# Nanobody mutations against a RelE/ParE family toxin

The target is a type II toxin-antitoxin system RelE/ParE family toxin from Nitrososphaerota.

Target sequence: MNEVKGGLKFMRFFGSLQKSDRFYKEIDSIPETVRDNPQIGDRIQYERIPKCYIAVYGIPNLFRVELSRGWRLVYSLTGKQDQKTIYILEIFDHKDYERRFRY

Starting nanobody, numbered sequentially along the chain: QVQLVESGGGLVQTGGSLRLSCAASGRTSSLAAMGWFRQAPGKEREFVSSINLFGGSTFYANSVKGRFTISRDNAKNTVYLQMNSLKAEDTAVYYCAASRFSLDPPEEEEAYAYWGQGTQVTVSS

Folding the sequences together gives this model.
């Protein structure tokens, strides 16, 4: 059975949202979605992953999910086919994402 | 929404046992971790124990290891805390908490989106 974990930065942002907010509800659906389909996100080419990001999180890969209002959520995927761990690392607005990933 | 209701608290003598229950209701299929925190009078709330519901990993605060056991009943959406060898220092209000994510480490209160109202545990000598 696949397992979804949240990084501290993501969890703090998610916890700051009002539960009645449509954006909260959109993000709240992501854990079940990626648990059921771990490769639903766009794979970020290894060469385009920020090097400090690999050092901080120790990740083998990175996937991106586009959300409403230009936001993006990133996660890493490890483990075996039926025992994957999805680690949701961070969530960014458009400006912060371009700064981190130099788009 | 998810609601959490604790039960099983009460008065017990040192060396005794209690079993706390936390029943989850509402949209429970979205929960991935459940756990227990406690707050003694005049102290900050502290982590006691947790279980990741999909992976089954369990965690315990050092002060309760070997004495407390967390377990779950998926059919009833219920998590239990078996508390043995109780000490006066275990006196507190015990709160159930839940998260949509598996947690490791589990001690940060900010990771838990849902909280119960608490149940009093009093250990008398």
């Amino acid at each position: 059975m696949n397992e979804v974990k949240g990084g501290l930065k993501f969890m703090r942002f998610f916890g700051s949202l009002q539960k009645s907010d449509r954006f909260y509800k959109e993000i709240d659906s992501i854990p079940e979605t990626v648990r059921d389909n771990p490769q639903i996100g766009d794979r970020i080419q290894y060469e385009r992953i920020p090097k400090c990001y690999i050092a901080v999180y120790g990740i083998p890969n990175l996937f991106r999910v586009e959300l409403s209002r230009g936001w993006r959520l990133v996660y890493s995927l490890t483990g075996k086919q039926d025992q994957k761990t999805i680690y949701i690392l961070e969530i960014f607005d458009h400006k912060d994402y371009e700064r981190r990933f130099r788009y | 929404q998810v609601q959490l209701v604790e039960s099983g608290g009460g008065l017990v003598q040192t060396g005794g046992s209690l079993r706390l229950s936390c029943a989850a209701s509402g949209r429970t299929s979205s929960l991935a971790a459940m756990g227990w925190f406690r707050q003694a009078p005049g102290k900050e709330r502290e982590f006691v124990s947790s279980i990741n519901l999909f992976g089954g990993s369990t965690f315990y605060a050092n002060s309760v290891k070997g004495r407390f056991t967390i377990s779950r009943d998926n059919a009833k959406n219920t998590v239990y805390l078996q508390m043995n060898s109780l000490k006066a220092e275990d006196t507190a209000v015990y709160y159930c908490a839940a998260s949509r994510f598996s947690l490791d480490p589990p001690e940060e209160e900010e990771a838990y989106a849902y909280w119960g109202q608490g149940t009093q545990v009093t250990v008398s000598s």

All structures and outcomes here are computed, so every statement about binding is a prediction and not a measurement.

## S29G, F54Y, R100K and F101L

Binder S29 grazes target E32, F54 rests on target M1 and R35, and R100 forms a salt bridge with target D28. Binder F101 nestles among target V4, G6, F10, M11, F14 and P31. How do these four mutations fare?

Prediction: Together they are predicted to be harmless, and the starting design remains the current lead. Binder G29 and Y54 hydrogen-bond to target R35, and K100 pairs with target D28 and E32. The smaller L101 loses target G6 and F14, so gains may offset losses.

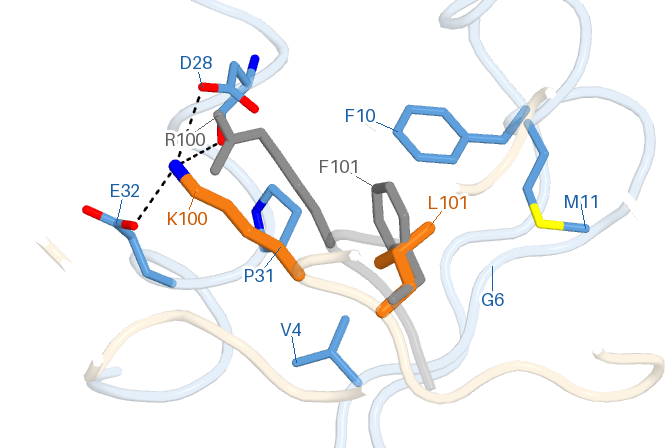
F101L and R100K near target F10, M11, D28 and E32, with old side chains gray, new ones orange and target residues blue. These views use one predicted model apiece and draw its polar contacts as dashes; the description keeps to bonds found in a majority of the models.

## Y114S

In the binder's CDR3, Y114 only brushes target K19 and Y24. What does shrinking it to serine do?

Prediction: The mutation is predicted to be helpful and is carried forward. S114 has no lasting contact, but binder L103 and A111 now meet target M11, and E110 forms a salt bridge with target R12. Removing the ring may let the loop settle against that helix.

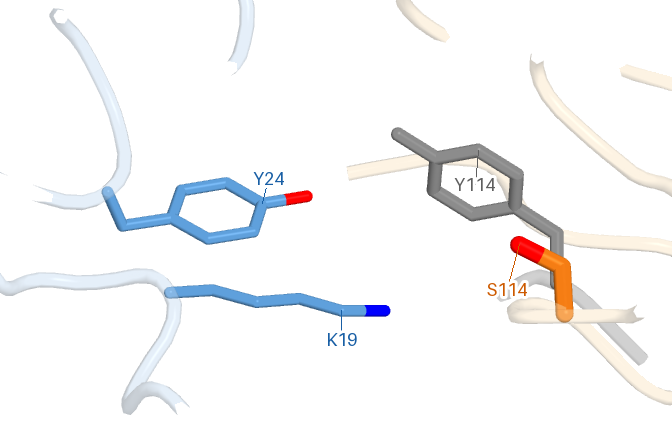
Y114S beside target K19 and Y24.

## F54L, F101I and S114D

Binder F54 lies against target M1 and R35, F101 fills the hydrophobic patch around target F10, and S114 is free. What follows from replacing both rings and adding an acid?

Prediction: This design is predicted to be very harmful and is dropped. It has no reliable bound pose. Isoleucine branches near the backbone and may fit the patch poorly, though any of the three could be responsible.

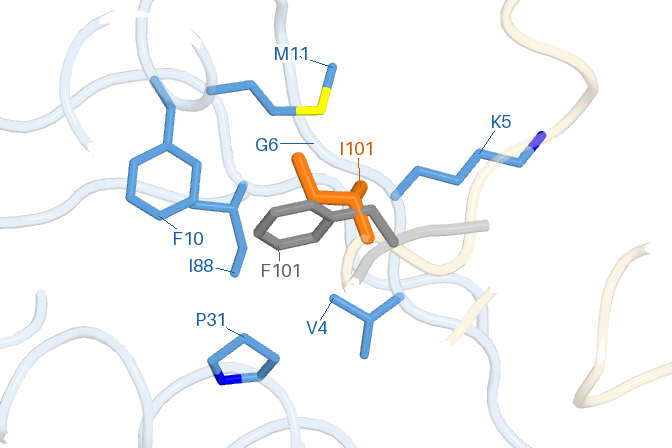
F101I laid onto the earlier design's pose, near target V4, F10, M11 and P31.

## F54Y

In CDR2, binder F54 touches target M1 and R35. Does adding a hydroxyl matter?

Prediction: F54Y is predicted to be harmless, leaving the current lead unchanged. Y54 keeps target M1 but loses its packing on R35, while binder R27 gains a salt bridge with target E32. Either ring seems acceptable here.

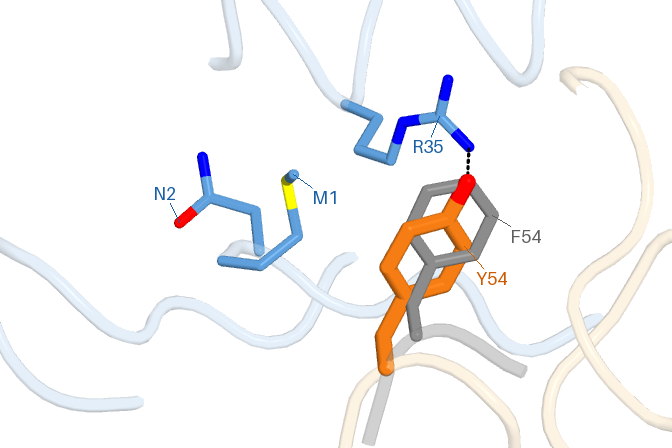
F54Y beside target M1, N2 and R35.

## F101V, S102N and E108A

Binder F101 occupies the hydrophobic patch. Its neighbor S102 hydrogen-bonds to target E3 and pairs backbone to backbone with target V4, while binder E108 has no stable contact. How does this trio fare?

Prediction: The design is dropped, as it is predicted to be very harmful. No dependable pose emerges. Valine may underfill the patch and asparagine may disturb the strand pairing, but their effects cannot be separated.

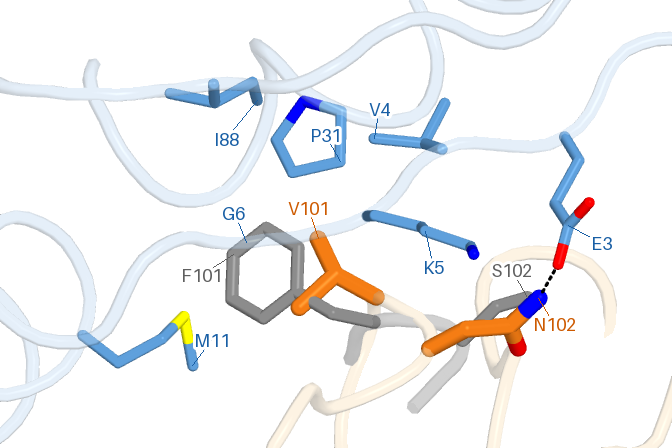
F101V and S102N near target E3, V4, M11 and P31.

## P105N

Binder P105, in CDR3, has no steady hold on the target. Can replacing it make a difference?

Prediction: P105N is predicted to be helpful and joins the current lead. N105 also lacks a steady contact, but binder S102 now packs against target K5, G55's backbone bonds to target E3, and R27 pairs with target E32. The contacts of binder L103, E110 and A111 with target M11 and R12 disappear. Proline restricts the backbone, so its removal may let the loop reseat.

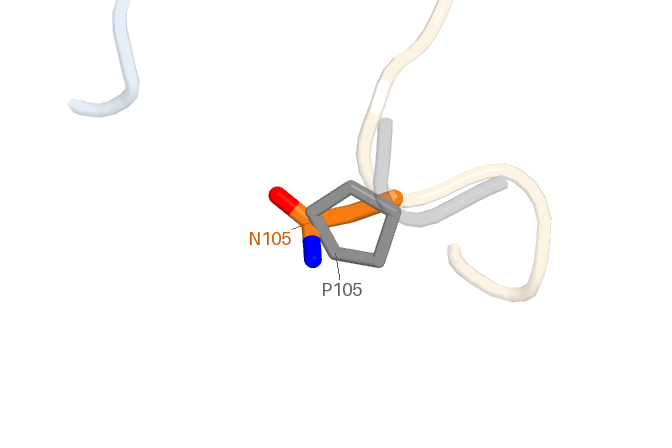
P105N, with the old binder laid onto the new pose and no target residue close enough to draw.

## S29G

In CDR1, binder S29 now hydrogen-bonds to target E32 and, through its backbone, to target R35. What happens without its side chain?

Prediction: The loss is predicted to be harmless, and the current lead stands. G29 only skims both target residues, suggesting that these hydrogen bonds contribute little, perhaps because water can replace them.

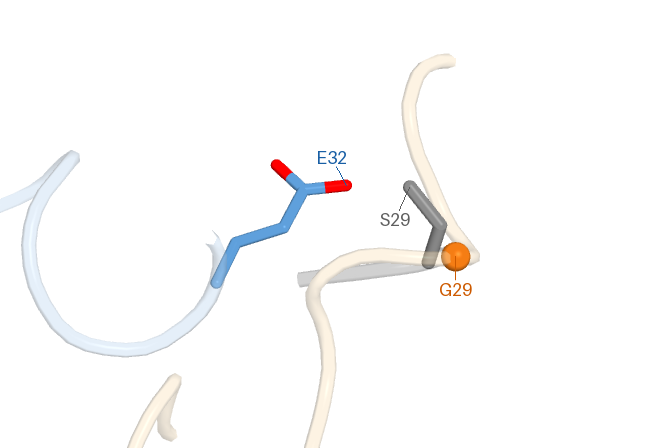
S29G beside target E32.

## S30R, F54Y, G55S and E108L

Binder S30 grazes target E32, F54 rests on target M1 and R35, and G55's backbone bonds to target E3. Binder E108 makes no lasting contact. What do these mutations do together?

Prediction: The set is predicted to be helpful, and all four are carried forward. Binder L108 packs against target M11 and R12, while Y54 hydrogen-bonds to target R35 and the N2 backbone. Binder R30 pairs with target E32, despite the like charge of target R35 nearby.

Binder S55 loses the bond to target E3, but N52 gains one, and S102 adds a backbone bond to target G6. Binder R27 and S29 lose their polar contacts. Added hydrophobic cover and longer strand pairing may explain the gain, though no single mutation can be credited.

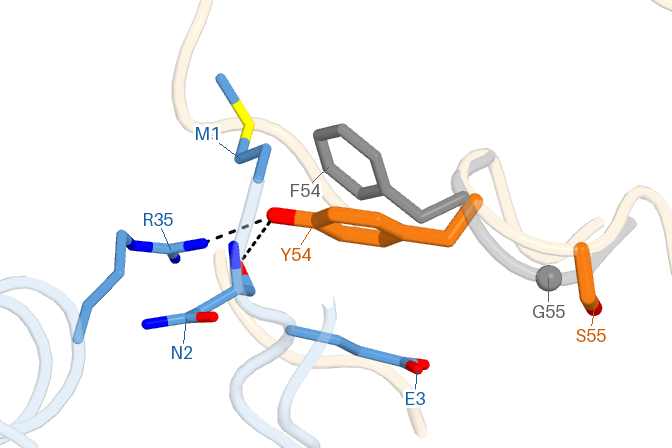
F54Y and G55S near target M1, N2, E3 and R35, with the old binder laid onto the new pose.

## S29A, R30W, S102Y and L108M

Binder S29 brushes target M1, R30 pairs with target E32, S102 runs along target E3 to G6, and L108 covers target M11 and R12. How does the interface take these replacements?

Prediction: They are predicted to be very harmful and are discarded. The binder cannot be placed with confidence. Tyrosine may crowd the paired strands, and tryptophan cannot form R30's salt bridge, but neither is tested alone.

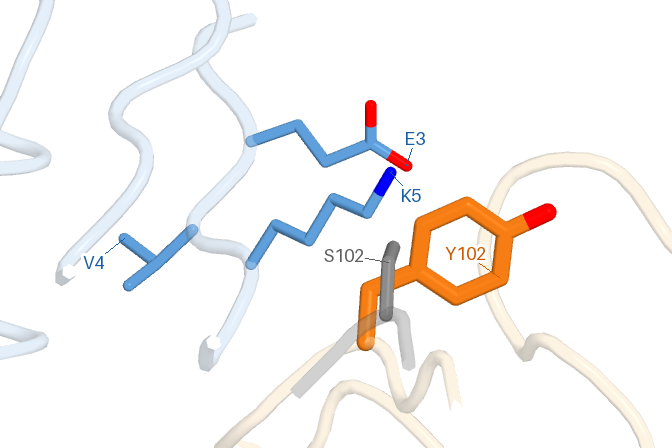
S102Y beside target E3, V4 and K5.

## A32L, L103I and E109P

Binder L103 lies against target M11, whereas binder A32 and E109 have no stable target contacts. What is the effect of changing all three?

Prediction: The combination is predicted to be very harmful, so the current lead stays. Binder I103 loses target M11, L32 only grazes target E3, V4 and R35, and P109 remains free. Despite new packing on target K5 and L8, binder F101 loses target F14, S102 its bond to target G6, and N52 its bond to target E3. Added bulk or a stiffer backbone may displace CDR3.

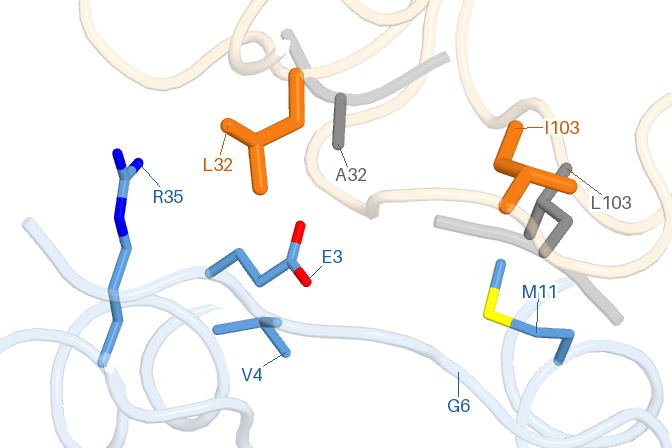
A32L and L103I near target E3, V4, M11 and R35.

## Y54G, R100N, N105G and A113G

Binder Y54 engages target M1 to E3 and R35, and R100 forms a salt bridge with target D28. Binder N105 now touches target L8, and A113 skims target K19. What comes of shortening all four?

Prediction: The result is predicted to be harmful and is not kept. Binder G54 and G105 lose their contacts, N100 holds target D28 by just a hydrogen bond, and F101 loses target V4. Binder G113 gains a backbone bond to target K19 and D104 meets target K5, apparently too little to repay the lost packing and charge pairing.

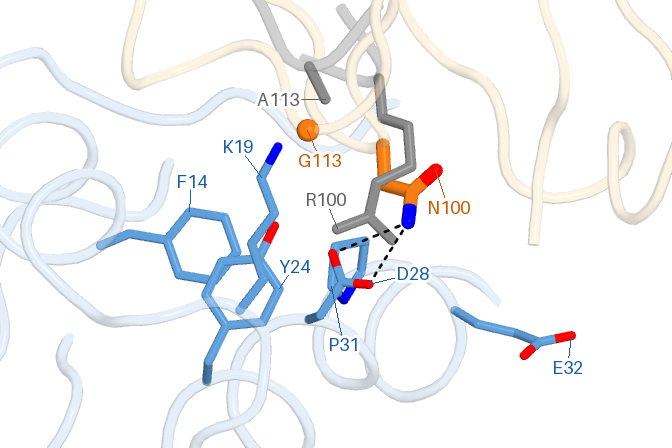
R100N and A113G near target K19, Y24, D28 and E32.

## F101W, L103F, N105L and A111Y

Binder F101 sits in the hydrophobic patch, L103 and A111 touch target M11, and N105 touches target L8. How do larger, mostly aromatic side chains fare?

Prediction: This design is predicted to be very harmful and is set aside. Binder W101 trades target G6 for I88, Y111 adds target R12, and F103 and L105 keep the same partners. However, binder S102 stops packing against target E3 and K5, and D104 leaves target Y87. The extra bulk may pry the loop from the target's strands.

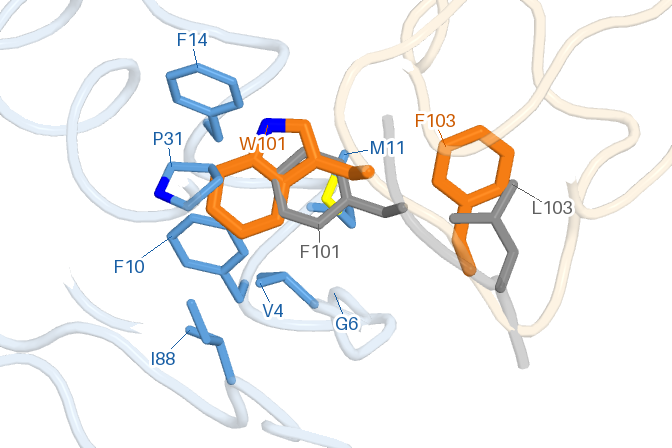
F101W and L103F near target F10, M11, F14 and I88.

## R30S, A33E and S114Y

Binder R30 pairs with target E32 but sits near the positive target R35. Binder A33 and S114 have no steady contacts. What happens when two starting residues return alongside a new acid?

Prediction: The three are predicted to be helpful and enter the current lead. Binder S30 hydrogen-bonds to target E32 without the charge repulsion, and R27 regains its salt bridge there. Binder Y114 now packs against and hydrogen-bonds to target D28, while E33 has no lasting contact. Tyrosine's value at 114 may depend on the surrounding loop, although this design does not isolate it.

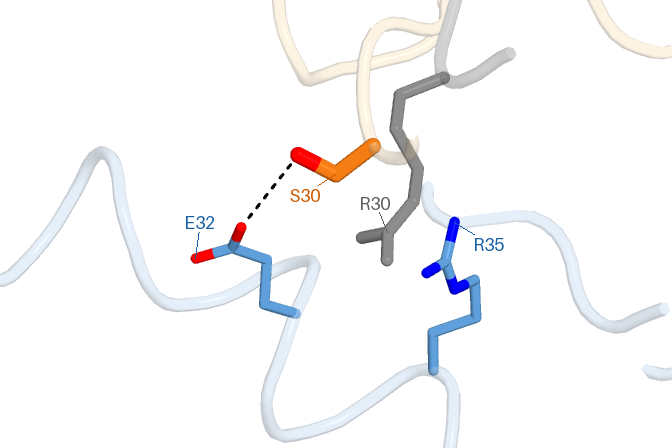
R30S beside target E32 and R35.

## S30Q, Y54K and F101L

Binder S30 bonds to target E32, Y54 contacts target M1 and R35, and F101 now also reaches target I27 and I88. How do glutamine, lysine and leucine do in their place?

Prediction: The current lead is kept, because these mutations are predicted to be very harmful. No trustworthy pose is found. Binder K54 may be repelled by target R35. F101L was tolerated in an earlier combination, so it cannot simply be blamed.

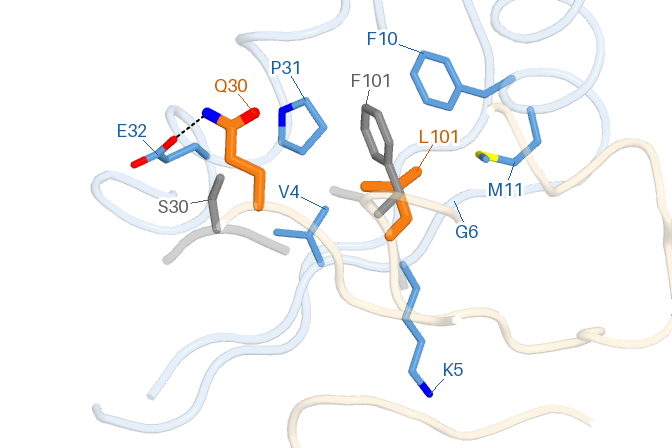
F101L and S30Q near target F10, M11, P31 and E32.

## S29D, R100T, S102L and A113Y

Binder S29's backbone bonds to target R35, and R100 pairs with target D28 and E32. Binder S102 lines target E3 to G6, while A113 contacts target K19 and Y24. What do these four mutations bring?

Prediction: They are predicted to be very harmful and are not adopted. The pose is too uncertain to read contacts from. Losing a positive charge and adding a negative one near the target's acids may hurt, as may crowding at binder position 102.

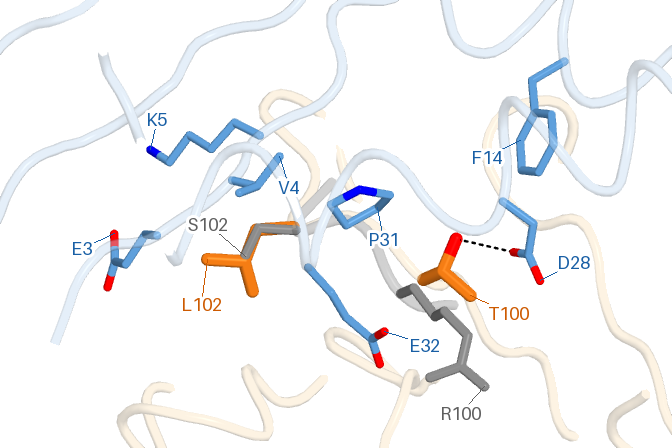
S102L and R100T near target E3, K5, D28 and E32.

## R27K, S99D and Y114K

Binder R27 forms a salt bridge with target E32, S99 grazes target M11, and Y114 holds target D28. How does this arrangement of charges fare?

Prediction: It is predicted to be very harmful, and the current lead holds. There is no convincing pose. Lysines could in principle pair with the target's acids, but binder D99 may bring a charge too near the hydrophobic patch. The cause remains uncertain.

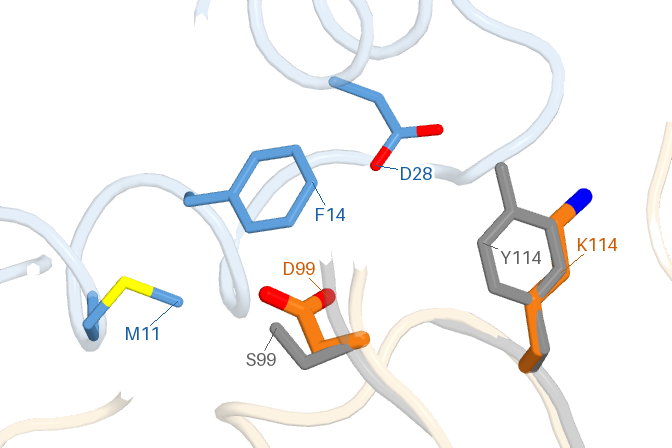
Y114K and S99D laid onto the earlier design's pose, near target M11, F14 and D28.

## The best design

The best design overall comes from the R30S, A33E and S114Y step. It differs from the start by A33E, F54Y, G55S, P105N and E108L, and is predicted to bind far better, with a confidently modeled interface.

Final sequence: QVQLVESGGGLVQTGGSLRLSCAASGRTSSLAEMGWFRQAPGKEREFVSSINLYSGSTFYANSVKGRFTISRDNAKNTVYLQMNSLKAEDTAVYYCAASRFSLDNPELEEAYAYWGQGTQVTVSS

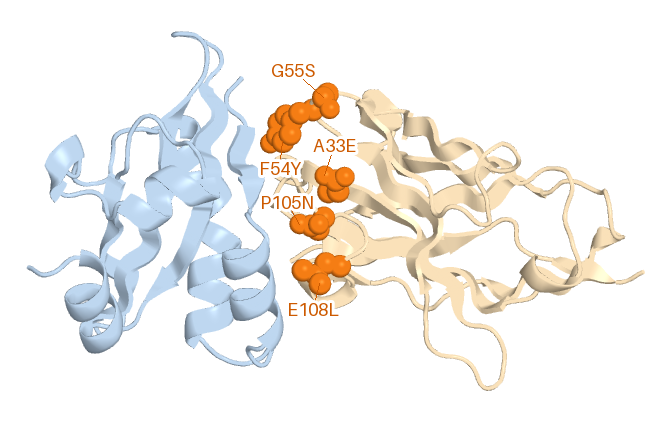
The whole final complex, with the target pale blue, the binder pale orange and side chains that differ from the start as orange spheres.

## What this target wants from a binder

The predictions favor a CDR3 that covers the target's hydrophobic patch and pairs with its N-terminal strand. Phenylalanine at binder 101 fills the patch around target F10, M11, F14 and P31, and a small serine at 102 sits against target E3 to G6. Binder L103, L108 and A111 cover target M11, and position 105 does better with asparagine than proline.

Around this core, the predictions favor complementary charges: binder R100 and R27 facing target D28 and E32, and binder D104 and E110 facing target K5 and R12. An aromatic ring at binder 54 suits target M1 and R35, while the best residue at 114 appears to depend on context.

The changes to avoid come from combined mutations, so each is tentative: valine, isoleucine or tryptophan at binder 101, anything larger than serine at 102, loss of the positive charge at 100 or the ring at 54, and extra bulk around target M11.